A Minibinder for an Actinomycete Phosphotransferase

The target is a phosphotransferase from Actinomycetes, or possibly one domain of it: MPRVLGVGVDGDWAWLHTDALPGLSAVHPRWRASPQVAVPALGAGLRTLHDSLPVHSCPFDWSTASRLAKLAPARRAELGDSPPVDRLVVCHGDACSPNTILDDTGRCCGHVDFGNLGVADRWADLAVATLSLQWNFPDYPGQVRDDEFFAAYGVAPDPARIDYYRRLWQAEDDSSR

The starting design is a minibinder of 63 residues: MRYEVTYLDNVRLNEENDIYLFYLEVDVYDDDDNLIDRYYNSVLVRGGDESGTIFFPLDRPDR

The site consists mainly of the target's N-terminal strands and loops, from Met1 to Ser25, and a second segment around His111 to Phe114. It offers backbone groups for hydrogen bonding, nonpolar side chains such as Trp13, Trp15, Leu16 and Val112, and the carboxylate of Asp113. In the starting design, the binder's fourth strand pairs with target Ala14 to Thr18 on one edge and Gly23 to Ser25 on the other. Its third strand pairs with target His111 to Asp113, while its first two strands lay side chains against the target's N-terminal residues.

All structures and changes in binding described here are computed predictions, not experimental observations. Each variant is made from, and compared with, the reference, meaning the best design so far.

1. Variant N41K is predicted to behave as a greatly improved binder. In the binder's third strand, Asn41 touches target Asp113 and hydrogen bonds to its backbone. Lysine keeps the contact but trades that bond for a salt bridge. Although packing also shifts elsewhere, charge complementarity is the likely source of the gain. This variant becomes the reference.

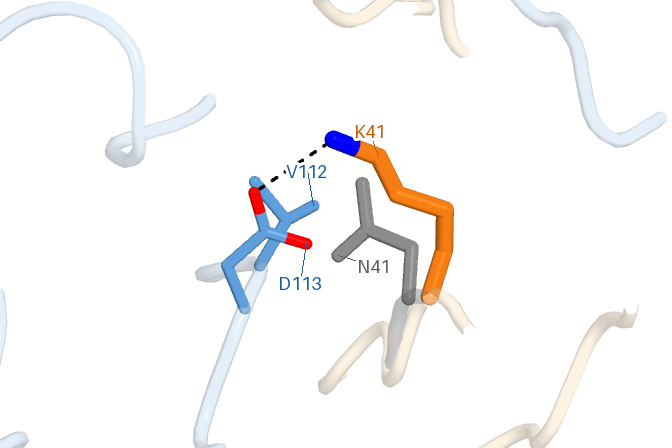
N41K beside target Val112 and Asp113, with the old side chain gray, the new one orange and target residues blue. The close-ups each come from a single predicted structure, whose polar contacts are dashed; the text follows the consensus of the predictions, so the two can differ.

2. With S42T, predicted binding deteriorates sharply relative to the reference. Threonine preserves the hydrogen bonds that this third-strand serine makes to the backbone of target Asp113 and Phe114, but loses its packing against Phe114. The backbone bond from binder Gly48 to target Asp19 also disappears. The added methyl group may be hard to accommodate where the chains run so close.

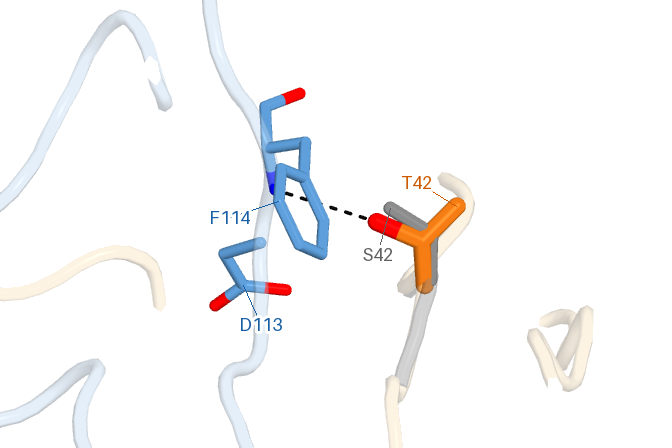
S42T with target Asp113 and Phe114.

3. The variant combining I19V and F55W looks, in the model, like a much worse binder than the reference. Binder Ile19, in the second strand, only grazes target Ser52, and valine makes no lasting contact. In the fourth strand, Trp55 retains the contacts of phenylalanine and adds target Asp10 and Trp13, while the bond from binder Gly48 to target Asp19 is lost. A wider footprint does not ensure a better fit, though neither edit can be blamed alone.

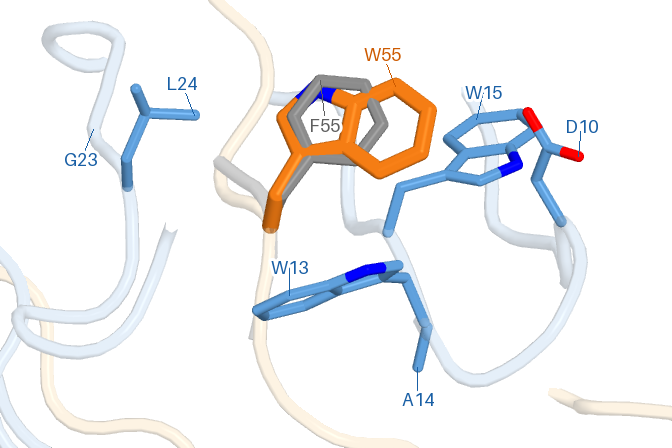
F55W among target Asp10, Trp13, Trp15 and Leu24.

4. Variant F55S is modelled as a severely compromised binder. Binder Phe55 rests against target Trp15 and Leu24 while its backbone pairs with Gly23 and Ser25. With serine, the binder cannot be placed reliably on the target. Serine could form the same backbone bonds, so the missing nonpolar ring is the probable cause.

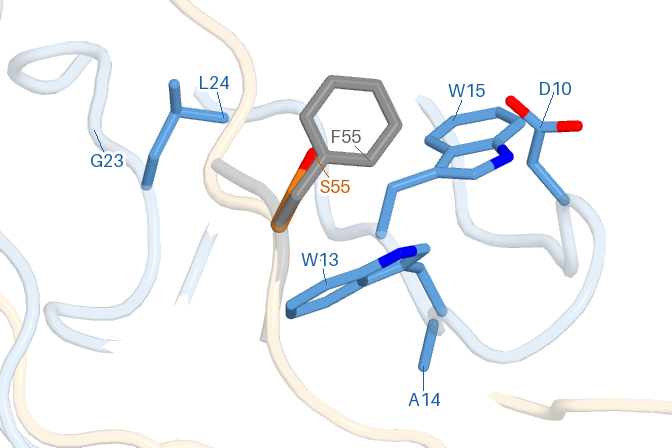
F55S with target Trp15, Gly23 and Leu24.

5. For L58V, predicted binding persists essentially unchanged. Binder Leu58, in the loop after the fourth strand, touches target Val9 and Trp13 and forms a backbone bond with Asp12. Valine keeps that bond and the Val9 contact, and lies against Asp12 and Ala14 instead of Trp13. The loop seems able to settle around a smaller side chain, but the edit is not retained.

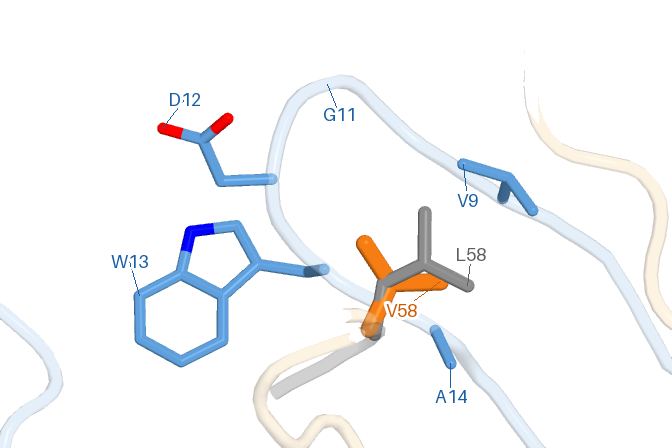
L58V near target Val9, Asp12, Trp13 and Ala14.

6. The F56S variant looks like a far worse binder than the reference in the prediction. Phe56, in the binder's fourth strand, pairs with the backbone of target Ala14 and nestles against Ala14, Trp15 and Val112, linking both segments of the site. No dependable arrangement of the complex emerges with serine, which is presumably too small and polar to fill this space.

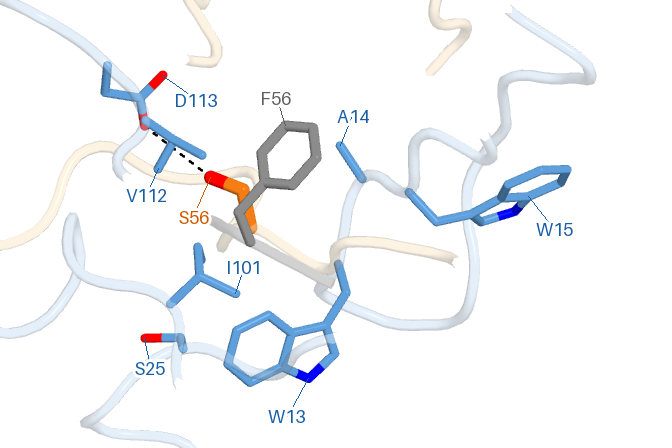
F56S with target Ala14, Trp15 and Val112.

7. The variant carrying T53I and L58H is predicted to behave as an improved binder. In the fourth strand, Ile53 keeps threonine's contact with target Trp15 and its backbone bond to Gly23, and also reaches His17. In the loop, His58 gives up target Val9 and the backbone bond to Asp12, but hydrogen bonds to the Gly11 backbone and touches Asp12, Trp13 and Ala14. Either the larger nonpolar surface or the new loop contacts could explain the gain. Both edits join N41K in the reference.

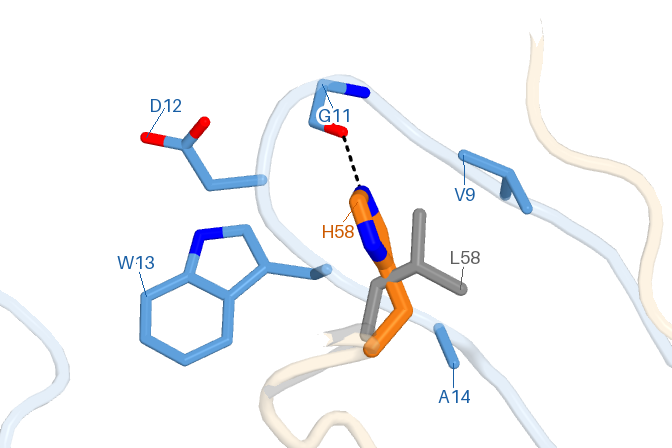
L58H beside target Gly11, Asp12, Trp13 and Ala14.

8. With F55Y, computed binding stays about level with the reference. Tyrosine maintains the packing against target Trp15 and Leu24 and the backbone bonds to Gly23 and Ser25, although a contact with Trp13 lapses. The six-membered ring appears to do the work, with no evident benefit from the hydroxyl. The reference keeps Phe55.

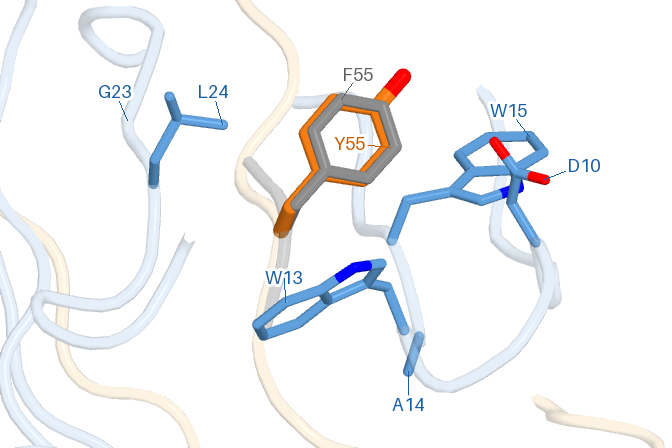
F55Y with target Trp13, Trp15 and Leu24.

9. The variant with N10Q and E50G looks, as modelled, like a much poorer binder than the reference. In the first strand, Asn10 scarcely reaches target Pro2, whereas glutamine bonds to its backbone and touches Met1. In the loop before the fourth strand, Gly50 loses the backbone bond that glutamate makes with target Ala20, and binder Gly48 loses its bond to Asp19. Glycine may loosen this loop, though this variant does not separate the edits.

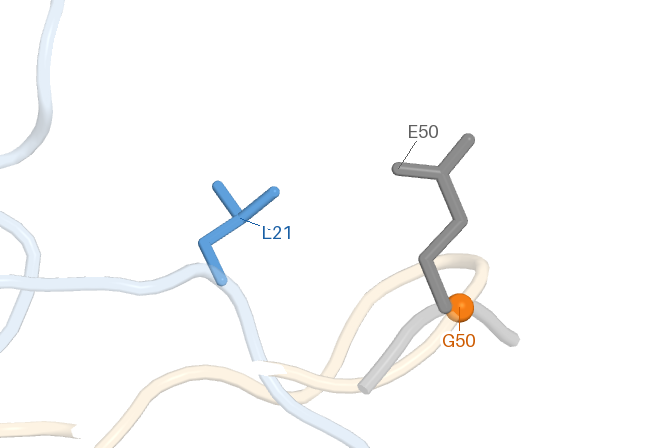
E50G beside target Leu21.

10. The variant pairing E50G with F55Y is predicted to be a badly compromised binder. Binder Tyr55 again holds target Trp15 and Leu24, and the binder loop again loses its backbone bonds to target Asp19 and Ala20. Because F55Y alone is about neutral, the evidence points to E50G. A residue that contacts the target through its backbone may still need a side chain to restrain that backbone.

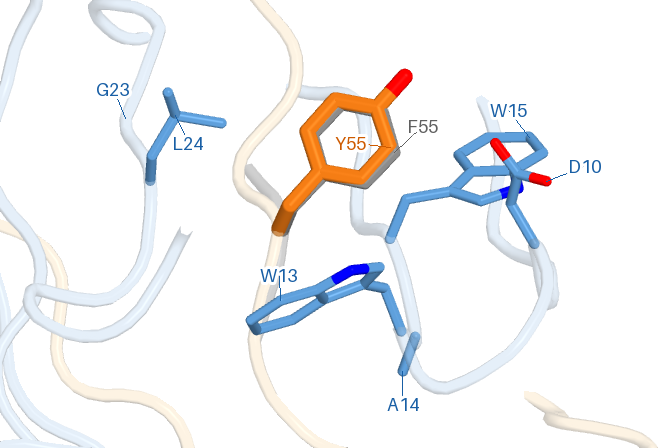
F55Y among target Trp13, Trp15, Gly23 and Leu24.

11. For F56H with P61T, expected binding deteriorates steeply. In the reference, binder Phe56 lies against target Ala14, Trp15 and Val112, and Pro61 in the final loop touches target Asp113. The variant's placement is too uncertain to assign contacts. A polar imidazole may suit the nonpolar patch poorly, and removing proline may slacken the loop, but their shares are unknown.

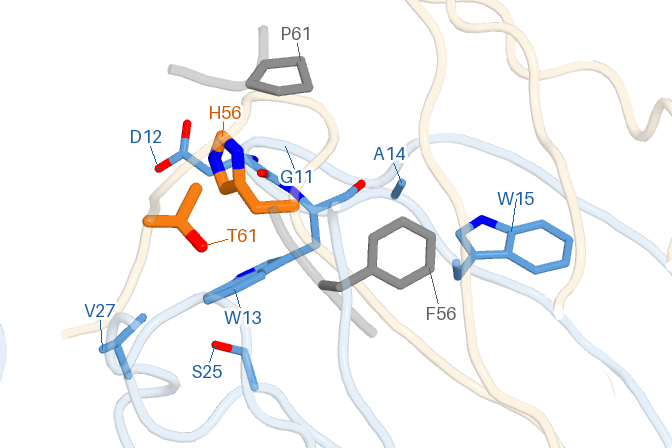
F56H and P61T laid onto the reference pose, near target Asp12, Trp13, Ala14 and Trp15.

12. The variant with E50D and I53S looks far worse than the reference in predicted binding. Binder Asp50 keeps the backbone bond to target Ala20 and adds one to Leu21, although binder Gly48 loses its bond to Asp19. Binder Ser53 still pairs with target Gly23 but no longer covers Trp15 and His17. Lost nonpolar packing is a plausible cause, and the rearranged loop may contribute.

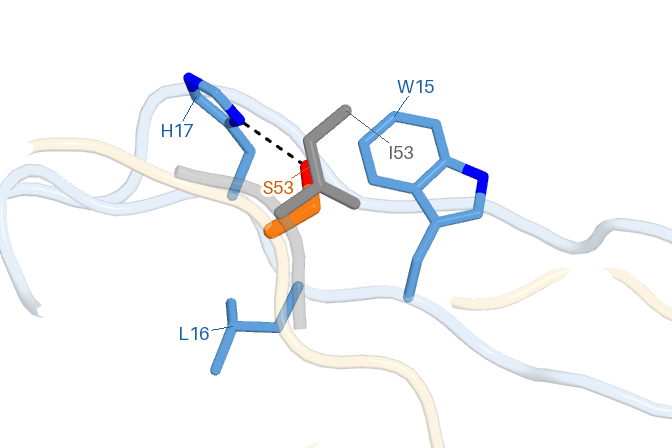
I53S with target Trp15, Leu16 and His17.

13. Variant G52N behaves in the model as a severely compromised binder. Gly52 opens the binder's fourth strand and forms backbone bonds with target Thr18 and Ala20, where the target chain bends around it. Asparagine leaves the complex without a well-defined geometry. There is probably little room for a side chain here, or the backbone needs a shape that glycine adopts most easily.

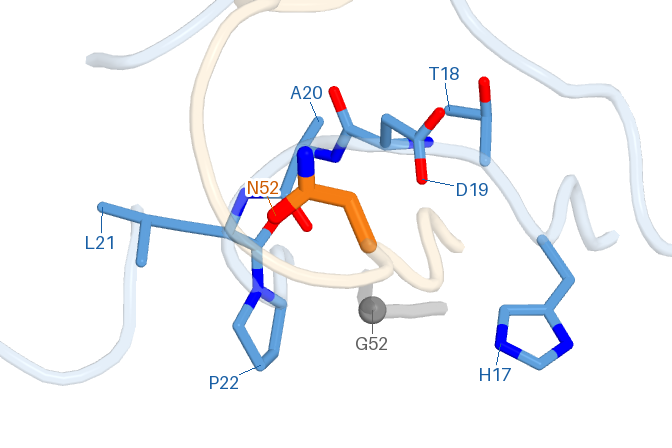
G52N laid onto the reference pose, with target His17 through Pro22.

14. With I53K and F56R, predicted binding falls far below that of the reference. Binder Ile53 and Phe56 normally cover target Trp15, along with His17 and Val112 respectively, and the variant gives no trustworthy contacts to compare. Burying charged groups on this largely nonpolar surface is likely to be costly, although neither edit is tested alone.

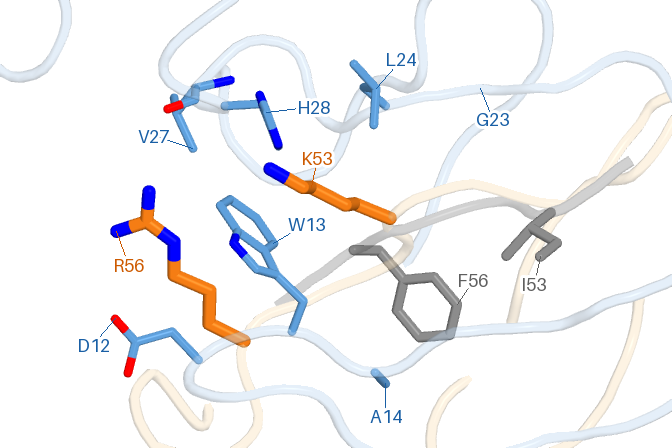
F56R and I53K laid onto the reference pose, near target Trp13, Ala14, Gly23 and Leu24.

15. The variant with K41Q and P57V looks, by computation, like a much worse binder than the reference. Binder Lys41 forms the salt bridge to target Asp113, and Pro57, ending the fourth strand, leans on target Trp13. How the variant sits is unresolved. Neutral glutamine cannot preserve the ion pair and valine lacks proline's backbone constraint, so either change could be responsible.

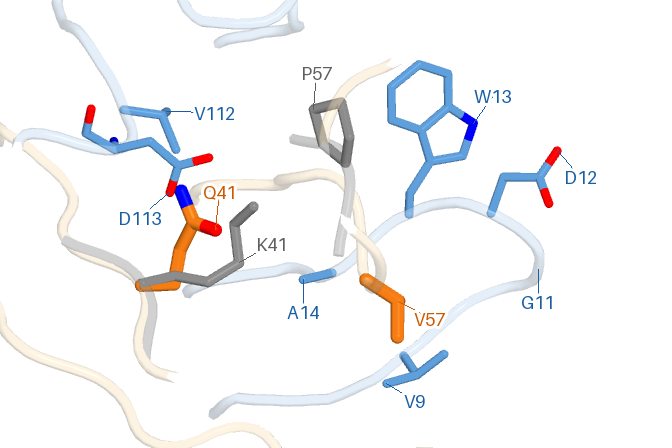
P57V and K41Q laid onto the reference pose, with target Trp13, Val112 and Asp113.

16. Variant V43N is expected to be a greatly weakened binder. Val43, in the binder's third strand, only brushes target Ile101, His111 and Val112, yet asparagine yields no reliable model of the complex. Such light contacts do not explain the loss. Valine may instead support the strand's shape and keep a polar amide out of nonpolar surroundings.

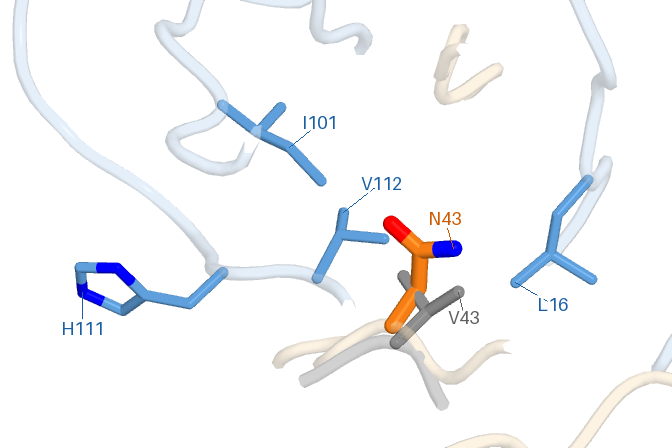
V43N laid onto the reference pose, among target Leu16, Ile101, His111 and Val112.

17. For S51T, modelled binding remains about the same. Binder Ser51, in the loop before the fourth strand, makes only glancing contacts, while threonine settles against target Leu5 and Asp19. There appears to be room for the methyl group but little to gain from it, and the reference stands.

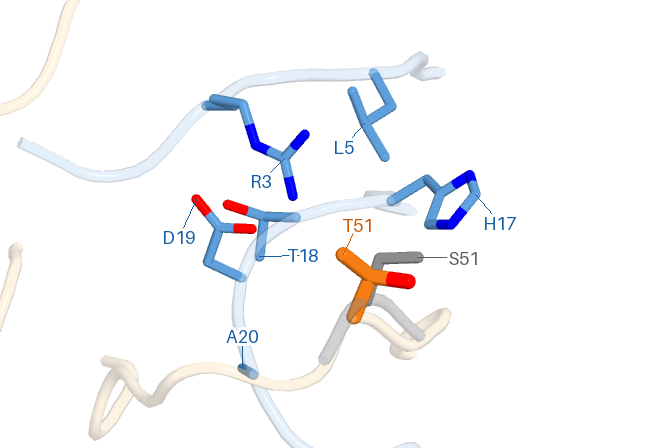
S51T near target Arg3, Leu5 and Asp19.

18. The variant with Y20F and G47R looks like neither a better nor a worse binder in the prediction. In the second strand, Phe20 keeps tyrosine's contact with target Pro2 and adds Met1. Binder Arg47, like the loop glycine it replaces, hardly engages the target, and neighbouring Arg46 loses its backbone bond to target Cys109. Small effects may cancel, and neither edit is carried forward.

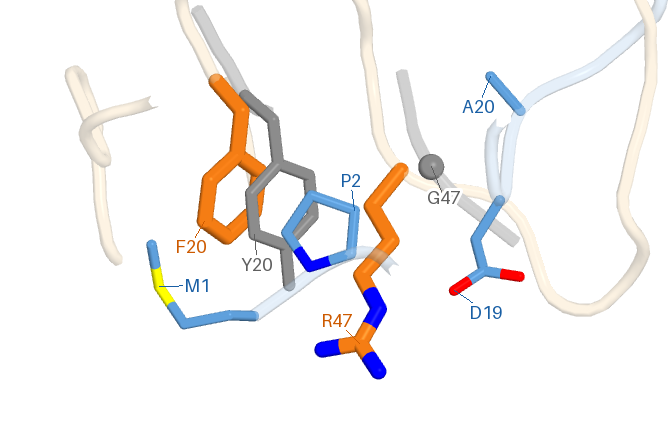
Y20F and G47R with target Met1, Pro2, Asp19 and Ala20.

19. With G52S, predicted binding deteriorates greatly. Serine keeps glycine's backbone bond to target Thr18 but loses the backbone pairing with Ala20. Instead it makes other hydrogen bonds to the backbone of Ala20 and Leu21 and presses against Leu21 and Pro22. The contacts alone do not account for so large a loss. Together with G52N, the result suggests that even a small side chain crowds or strains this bend.

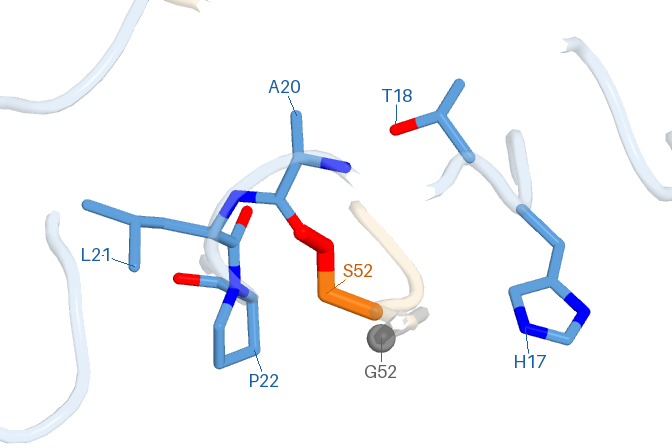
G52S with target Thr18, Ala20, Leu21 and Pro22.

The best design overall is variant 7, which carries N41K, T53I and L58H. It is predicted to bind far better than the starting design, and its interface is modelled with confidence.

Its sequence is: MRYEVTYLDNVRLNEENDIYLFYLEVDVYDDDDNLIDRYYKSVLVRGGDESGIIFFPHDRPDR

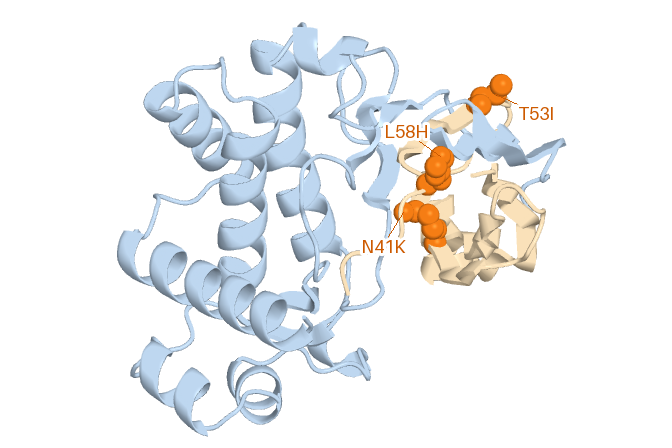
The whole final complex, with the target pale blue, the binder pale orange and the side chains that differ from the start as orange spheres.

Against this target, the predictions favor backbone pairing reinforced by nonpolar side chains, above all in the binder's fourth strand. They favor glycine at binder position 52, phenylalanine or tyrosine at 55 against target Trp15 and Leu24, and phenylalanine at 56 between target Ala14, Trp15 and Val112. Isoleucine at 53 and histidine at 58 are favored as a pair, with their separate contributions unknown. In the third strand, the preferred residues are lysine at 41 opposite target Asp113, a compact serine at 42 and a nonpolar valine at 43.

Binder positions 20, 47, 51 and 58 appear more permissive, at least toward the replacements tried. The predictions argue against small polar or charged residues in place of the fourth strand's nonpolar ones, against added bulk at 42 or 52, and against glycine at 50. Additional contacts are not enough in themselves: the favored designs also preserve the backbone bonds to target Asp19 and Ala20 and keep the surface around target Trp15 covered.